The target was the cellulose biosynthesis protein BcsS from Novosphingobium.

Target sequence: MNRWRRVVLAGMLIAVNACPTPASAQLAGTLSLASNQMFRGESVSRDGPTVSLGLNLDSPEGFYLGASASVAVNGDAARVSTAEQYAGFARRIGETSIEIGAIHRSYERVIDEDYRRGFFEGYVGIVHRRLRARLYVSPDYLRSGPPTYYVDLNARLLSLGPWSLEGHGGLSLIPALQPDGSRKLDRFQDWRLQVSRPVERLLVSTGVSATNYPVYSESGRIRAYAAVMVAF

Starting binder sequence: ETVTAEADDDGKVYLYVTDDDDGDTTTIDVDSDDVSPADAAQASAFVDADGDYYLRNHDPGNHTTIYVDEADDD

A model of the two together, with the target as the first chain:
């Protein structure tokens, strides 16, 4: 475990143990069903359906922590396909909010076939009106050696009555070791386009997503999905 | 306080703020530039120590904070 992984783990443990007291914290969560679960344009459920549960605890001071997990079904087998644990801090500045945090993600055999381990990311983010942007930095995403970077952009493109059209674009910057021992920063993109609407307490959505990252033999394939979720 | 967000058929988003002691509920019109109907349905609503309302988005891989303001008469 390198220095950055130890720093992120220590930060998460300190945040959980130091703040806030349980009596002042606010708990919330989500339960969702999806026909396919996408991460940066790739399926993290082997193109199979998932059931997901997320929980978060927010303090009035701006700290938050949370966790989520998904169970994927392929054929007649069900298994935990994703798990995430995160902690962060958010603060309002005028009409913009900013945040900083860390997340640990454990995804089953979707991005790196040789490794069944999670990875850590630190992030900073900005939300301004319809635009949401984050920068993620990871010491161990895809086992690249040097850090990887991911720019995450999301926007509300159109709202028409109860309908929402949202777009996402991502840029992955991944160092690659060349035969001569030098390193080159490879660039990969992903995107998502999603239409959704509330139906009573549920959010019903459908969308398409893709990436040009060559993790599997069918890189660049467009995947469609549908989902239903409830927040509580 | 307990805060929830909902959207109506026209896409207007409201916060319902319930007093934990007596159960009284106050409705706040939200500025539509801050939040969409989808945000209201997929996020949880909170109030911070400064009295500002915000949504915690639970979208997998994107756990963001969206601060919302009461709509004025603009």
């Amino acid at each position: 475990m390198n220095r950055w992984r130890r720093v992120v783990l220590a930060g998460m443990l300190i945040a959980v143990n130091a703040c806030p007291t349980p009596a002042s914290a606010q708990l919330a969560g989500t339960l969702s069903l999806a026909s396919n679960q996408m991460f940066r344009g790739e399926s993290v459920s082997r193109d199979g359906p998932t059931v997901s549960l997320g929980l978060n605890l927010d303090s009035p001071e701006g700290f938050y922590l949370g966790a989520s997990a998904s169970v994927a079904v392929n054929g007649d087998a069900a298994r935990v396909s994703t798990a995430e644990q995160y902690a962060g801090f958010a603060r309002r500045i005028g009409e913009t909010s900013i945040e900083i945090g860390a997340i640990h993600r454990s995804y089953e055999r979707v991005i790196d076939e040789d490794y069944r381990r999670g990875f850590f990311e630190g992030y900073v983010g900005i939300v301004h009106r319809r635009l949401r942007a984050r920068l993620y930095v990871s010491p161990d995403y895809l086992r690249s050696g040097p850090p990887t970077y991911y720019v995450d952009l999301n926007a509300r493109l159109l709202s028409l009555g109860p309908w929402s059209l949202e777009g996402h674009g991502g840029l992955s910057l991944i160092p690659a070791l060349q035969p001569d021992g030098s390193r080159k920063l490879d660039r990969f993109q992903d995107w998502r386009l999603q239409v959704s609407r509330p139906v009573e307490r549920l959010l019903v959505s459908t969308g398409v997503s893709a990436t040009n990252y060559p993790v599997y033999s069918e890189s660049g394939r467009i995947r469609a999905y549908a989902a239903v979720m409830v927040a509580f | 306080e307990t805060v929830t967000a909902e959207a109506d058929d026209d896409g207007k988003v409201y916060l319902y703020v319930t007093d934990d002691d007596d159960g009284d509920t106050t409705t706040i019109d939200v500025d539509s530039d801050d939040v969409s109907p989808a945000d209201a349905a997929q996020a949880s609503a909170f109030v911070d120590a400064d009295g500002d309302y915000y949504l915690r988005n639970h979208d997998p891989g994107n756990h963001t904070t969206i601060y919302v303001d009461e709509a004025d008469d603009d």

Every structure and binding effect described here was computed, and none was measured.

Here's my read on D69Q in the binder: probably no real difference in predicted affinity from the template, the best design so far, which was then the starting sequence. Loop residue D69 had formed a salt bridge with target R92. Glutamine hydrogen-bonded to that arginine and to the backbone of target G94, apparently a fair trade for the charge.

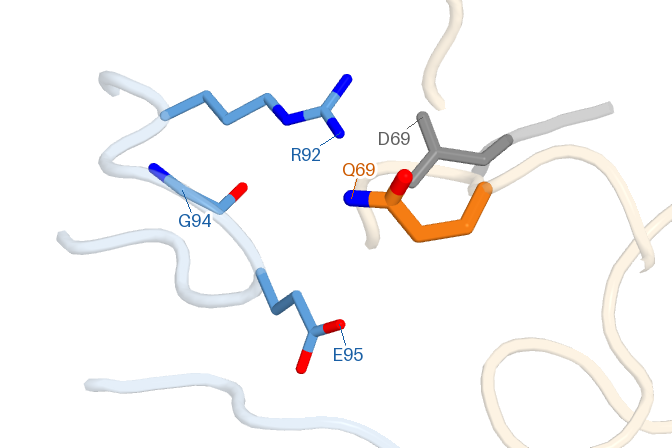
D69Q near target R92, G94 and E95, with the old side chain gray, the new one orange and target residues blue. The close-ups each come from a single predicted structure, whose polar contacts are dashed; a bond that most other predictions lack is treated as absent in the text.

Predicted binding after D9H was about the same. The aspartate, in a binder loop, had only grazed target G161 and P162, and histidine grazed just P162, so there seemed little to gain or lose.

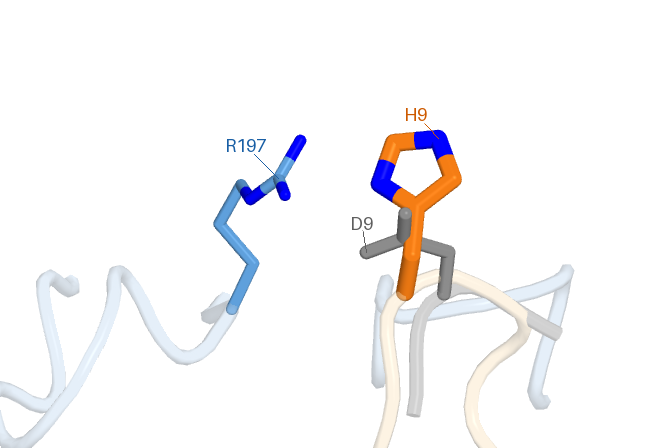
D9H, with target R197.

E1F, compared with the template, produced looser predicted binding. Neither glutamate nor phenylalanine held a steady contact with the target from the binder's N-terminus, and the contacts did not explain the loss.

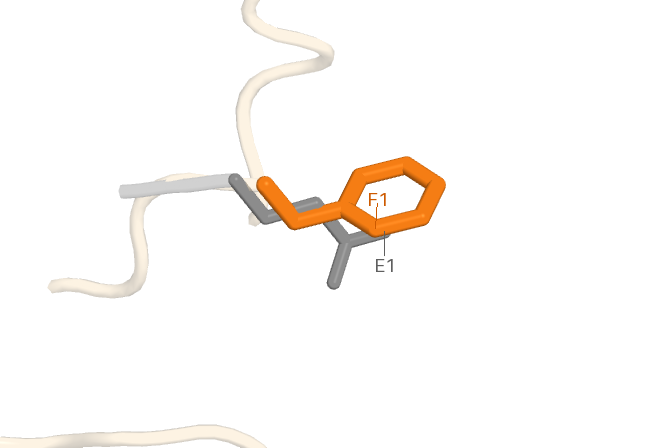
E1F, with no target residue close enough to draw.

My read on R56W: probably a loss in predicted affinity. From the binder's fifth strand, R56 had rested against target N56 and Y64 and formed a salt bridge with target D58. Tryptophan touched all three but could not pair with the charge, which suggested that bulk was no substitute for that bridge.

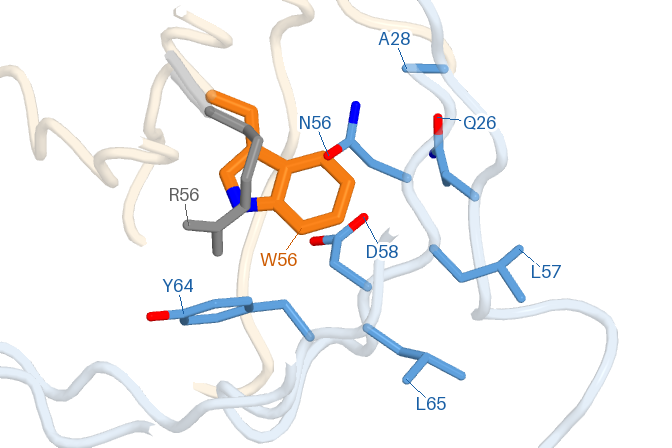
R56W among target N56, D58 and Y64.

Modelled binding after A41F/F46R was essentially unchanged. In the binder's helix, phenylalanine extended alanine's contacts with target P198 and L203 to R201 and L202. On the fourth strand, F46 had lain against target Q26, A28 and D58, whereas arginine hydrogen-bonded to Q26 and the L27 backbone and formed a salt bridge with D58. Binder P37 lost touch with target P198, and binder H58 lost its hydrogen bond to target N56, perhaps offsetting these additions.

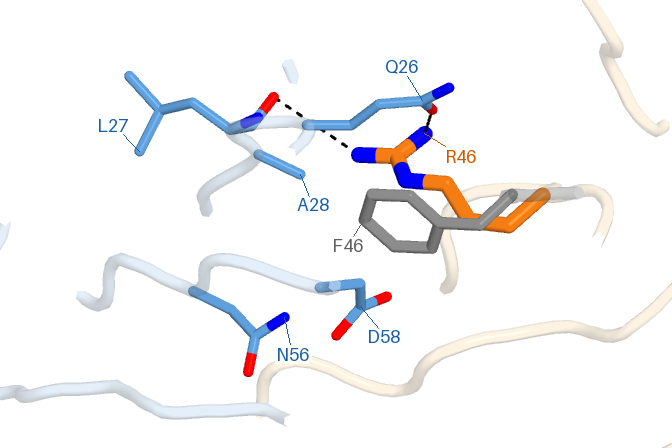
F46R beside target Q26, L27, A28 and D58.

S44T/Y67F gave predicted binding equivalent to the template's. On the binder's fourth strand, serine had hardly reached the target, while threonine met target A28 and hydrogen-bonded to the F232 backbone. On the sixth strand, phenylalanine kept tyrosine's contacts with target R92 and S97 and added R91, so the hydroxyl looked dispensable.

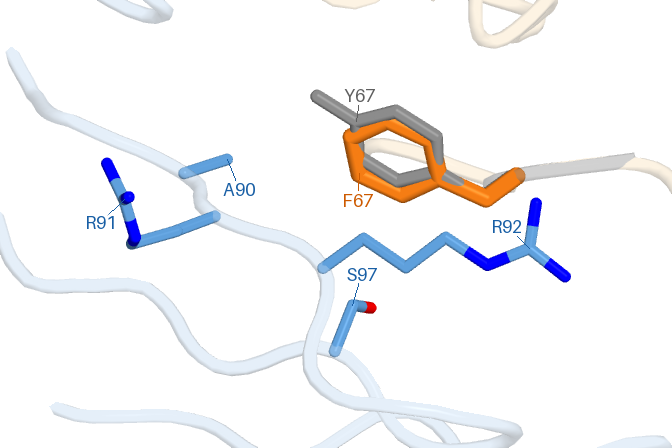
Y67F beside target A90, R91, R92 and S97.

For D33F/A43V, my read was a probable drop in computed affinity. Binder loop residue D33 had made a salt bridge with target R129 and a backbone hydrogen bond to R156. Phenylalanine gave up both and leaned on R129 and R130, although binder D34 took over the lost interactions. Valine at 43, like alanine, only brushed target A231. Removing an acid from an arginine-rich patch was a plausible cost, but neither change was tried alone.

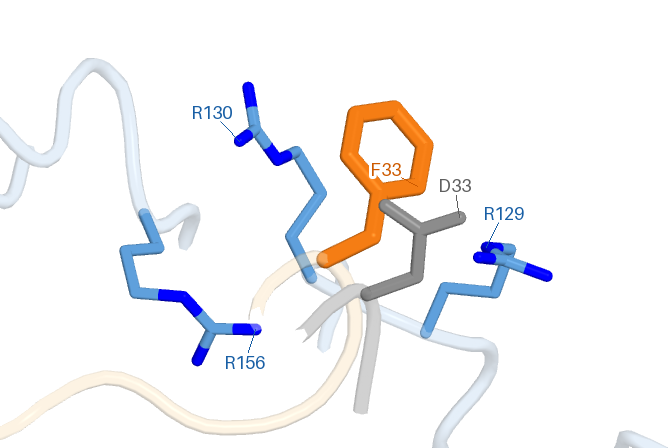
D33F near target R129, R130 and R156.

Binding after D10E was predicted to stay about level. The longer acid kept the charge of this binder loop and, like aspartate, merely skimmed target G161 and P162.

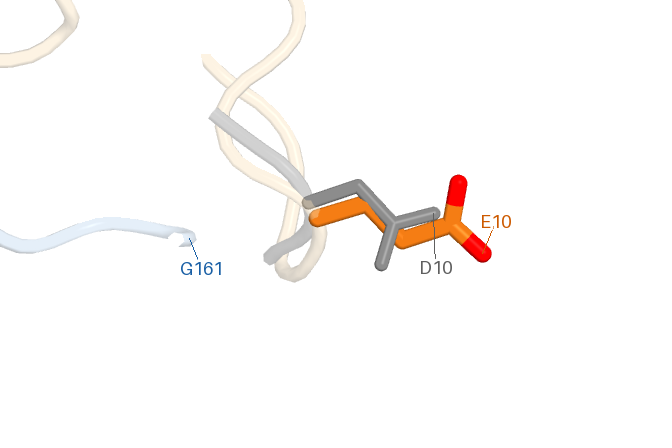
D10E near target G161.

H63N, set against the template, produced comparable modelled binding. In this binder loop, asparagine preserved histidine's contact with target Y86 and its backbone hydrogen bond to R134, and added another bond to that arginine. A smaller polar side chain apparently served equally well.

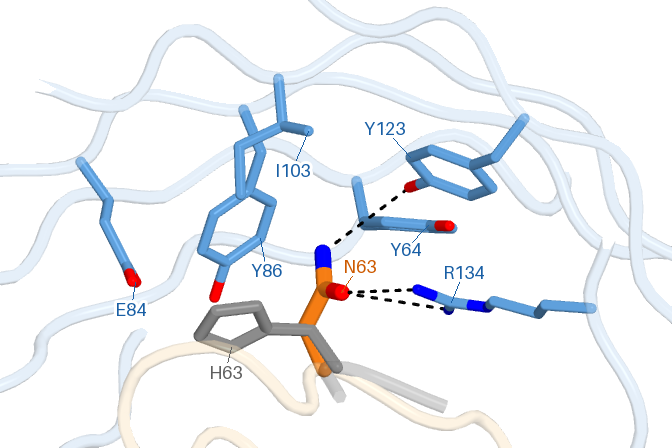
H63N among target Y64, Y86, Y123 and R134.

Here's how I read D39E/D59E: probably no real shift in predicted affinity. In the binder's helix, D39 had paired with target R132 while sitting near the like-charged E166. Glutamate switched to target R156 and stayed near E166, exchanging one salt bridge for another. Binder loop position 59 went from no steady contact to a faint one with target R192.

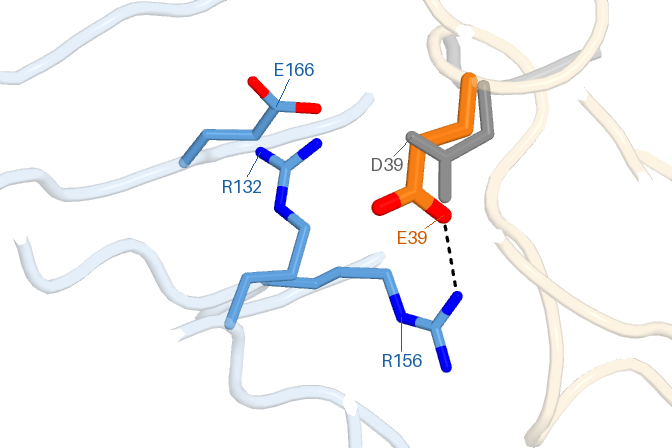
D39E with target R132, R156 and E166.

Predicted binding after V35W/Q42V/Y67D was far weaker. In the template, binder V35 had made a backbone hydrogen bond to target R156, Q42 had rested on target L203 and M229, and Y67 had lain against target R92 and S97. The new complex could not be modelled reliably, so its contacts were unknown. Crowding by tryptophan, or lost packing from the two smaller side chains, could have been responsible.

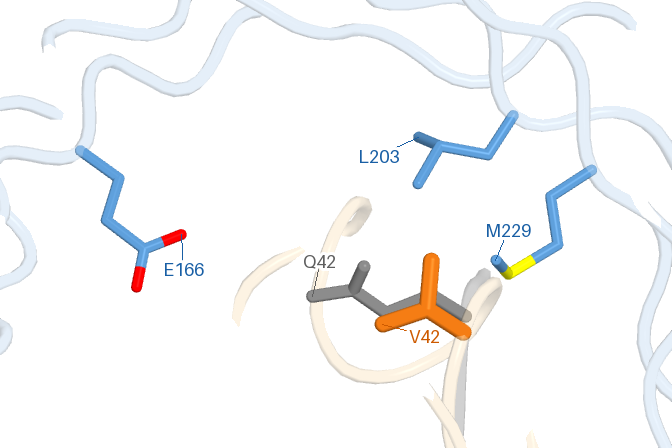
Q42V near target E166, L203 and M229.

N57Y left computed binding roughly where the template had it. On the binder's fifth strand, tyrosine made the same marginal contact with target R132 as asparagine had. Binder T64 gained a contact with that arginine, while binder H58 lost those with target G29 and N56.

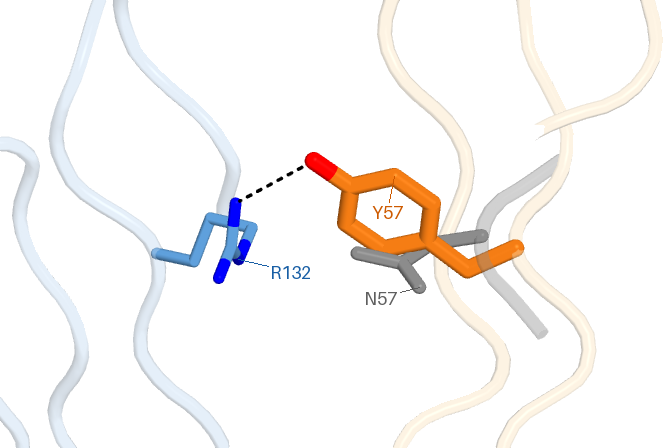
N57Y near target R132.

My read on N57R/D59P: probably a gain in predicted affinity. Where asparagine had scarcely touched target R132, arginine formed a salt bridge with target E166, despite lying near R132's positive charge. Proline, like the aspartate before it, made no steady contact, but may have stiffened the loop, where binder H63 now met target Y64 and hydrogen-bonded to Y123. The new bridge was an attractive explanation, though the two changes were never separated. Both entered the template.

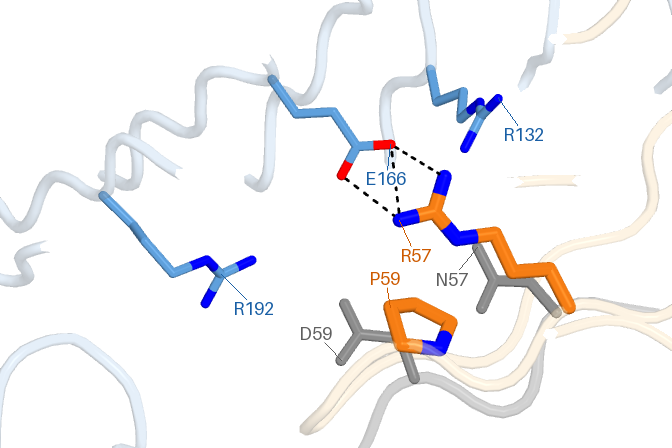
N57R/D59P with target R132, E166 and R192.

Binding after A43S was predicted to be stronger. On the binder's fourth strand, serine only brushed target A231, as alanine had, and elsewhere binder N62 gained a contact with target R134. Nothing at position 43 itself explained the improvement, so the effect may have been indirect. The template took on this serine.

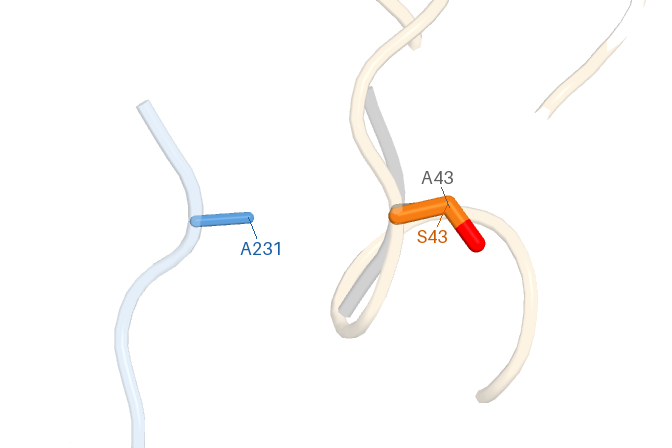
A43S near target A231.

D39Y/A41R/A45Q, compared with the template, produced much looser predicted binding, with no trustworthy placement of the binder. The changes removed binder D39's salt bridge with target R132, put a charge where A41 had met the nonpolar target P198 and L203, and enlarged A45, which had just reached target Q26. Earlier designs had tolerated glutamate at 39 and phenylalanine at 41, so charge seemed a likelier problem than size there, but no single change could be blamed.

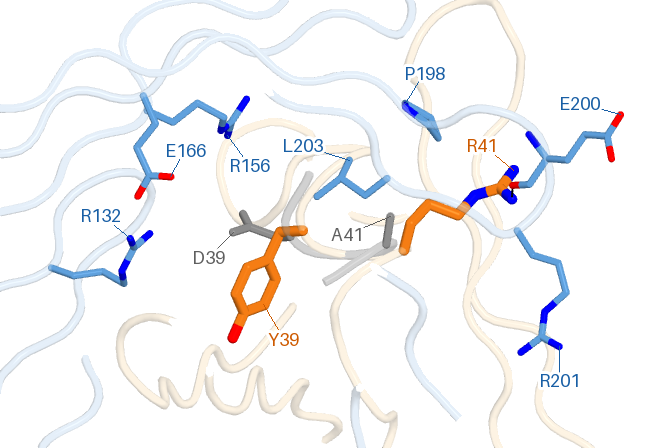
A41R and D39Y near target R132, R156, E166, P198 and L203.

I read S32P/D34Y/F46Y as a probable gain in modelled affinity. In the binder's loop, proline kept serine's backbone hydrogen bond to target R156. D34 had only grazed R156, whereas tyrosine settled against target R129. On the fourth strand, Y46 kept phenylalanine's contact with target D58 but lost Q26. Binder D31 and D33 also gained salt bridges with target R129 and R130, respectively. The loop may have been better seated against these arginines, though the credit belonged to the three changes together. All joined the template.

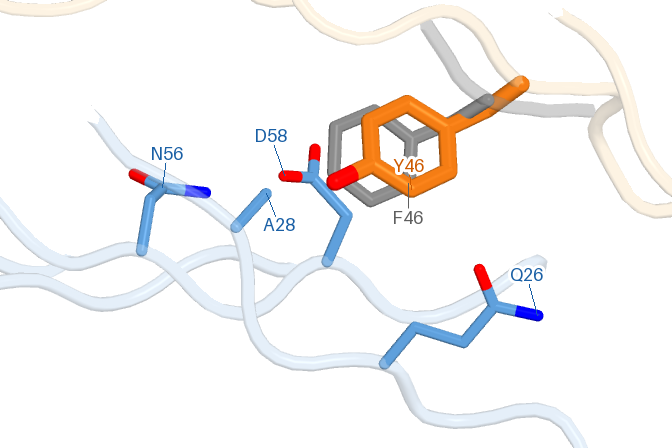
F46Y beside target Q26, A28, N56 and D58.

Predicted binding after Q42F/D52N was weaker. Phenylalanine in the binder's helix touched target L203 and M229, just as glutamine had. On the fifth strand, asparagine stayed against target R92 but lost aspartate's salt bridge, and binder N62 lost a hydrogen bond to target Y136. The missing charge was a reasonable suspect, though the bulkier ring could also have contributed.

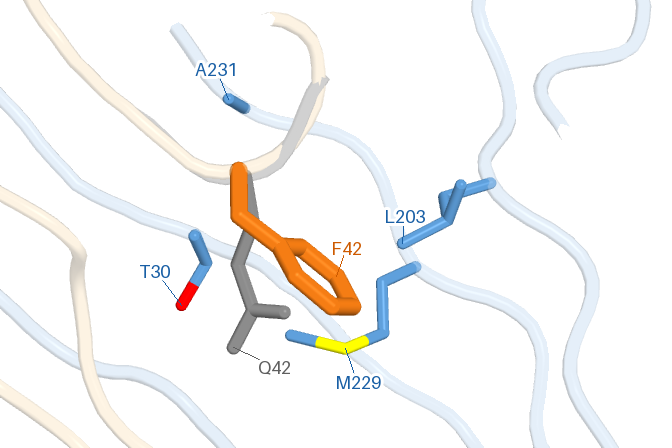
Q42F near target T30, L203, M229 and A231.

The best design overall carried S32P/D34Y/A43S/F46Y/N57R/D59P. It was predicted to bind far better than the starting design, with a confidently modelled interface.

Final binder sequence: ETVTAEADDDGKVYLYVTDDDDGDTTTIDVDPDYVSPADAAQSSAYVDADGDYYLRRHPPGNHTTIYVDEADDD

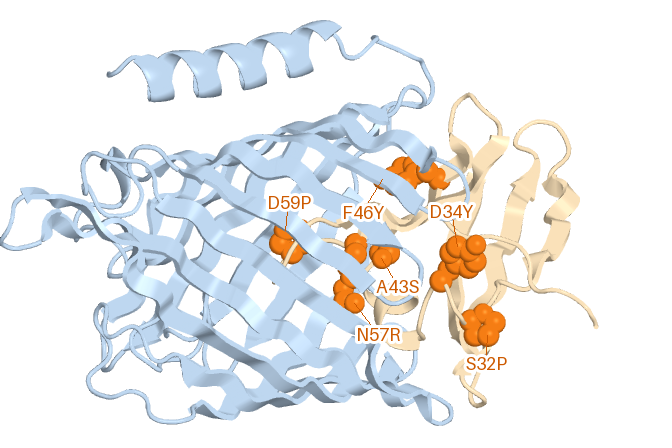
The final complex, with the target pale blue, the binder pale orange and the side chains that differ from the start as orange spheres.

So what did this target want? The predictions favored acids facing its arginines: binder D31 and D33 at R129 and R130, D39 at R132, and D52 at R92, although glutamine could replace the acid at 69. They favored arginines at binder positions 56 and 57, opposite target D58 and E166. Binder P37, A38, A41 and Q42 covered the nonpolar patch around target P198, L203 and M229, and an aromatic ring at 67 lay against target R92 and S97. Histidine or asparagine suited position 63, by target Y86 and R134. Serine was preferred at 43, while prolines at 32 and 59 and tyrosines at 34 and 46 helped as parts of combinations.

The predictions argued against tryptophan at 56 and phenylalanine at 1. Less certainly, because other changes came along, they argued against removing the acids at 33, 39 or 52, adding bulk at 35, placing a charge at 41 or 67, or replacing Q42 with valine or phenylalanine. Extra contacts alone often brought no predicted gain, and the favored design matched the target's charges while keeping its existing packing.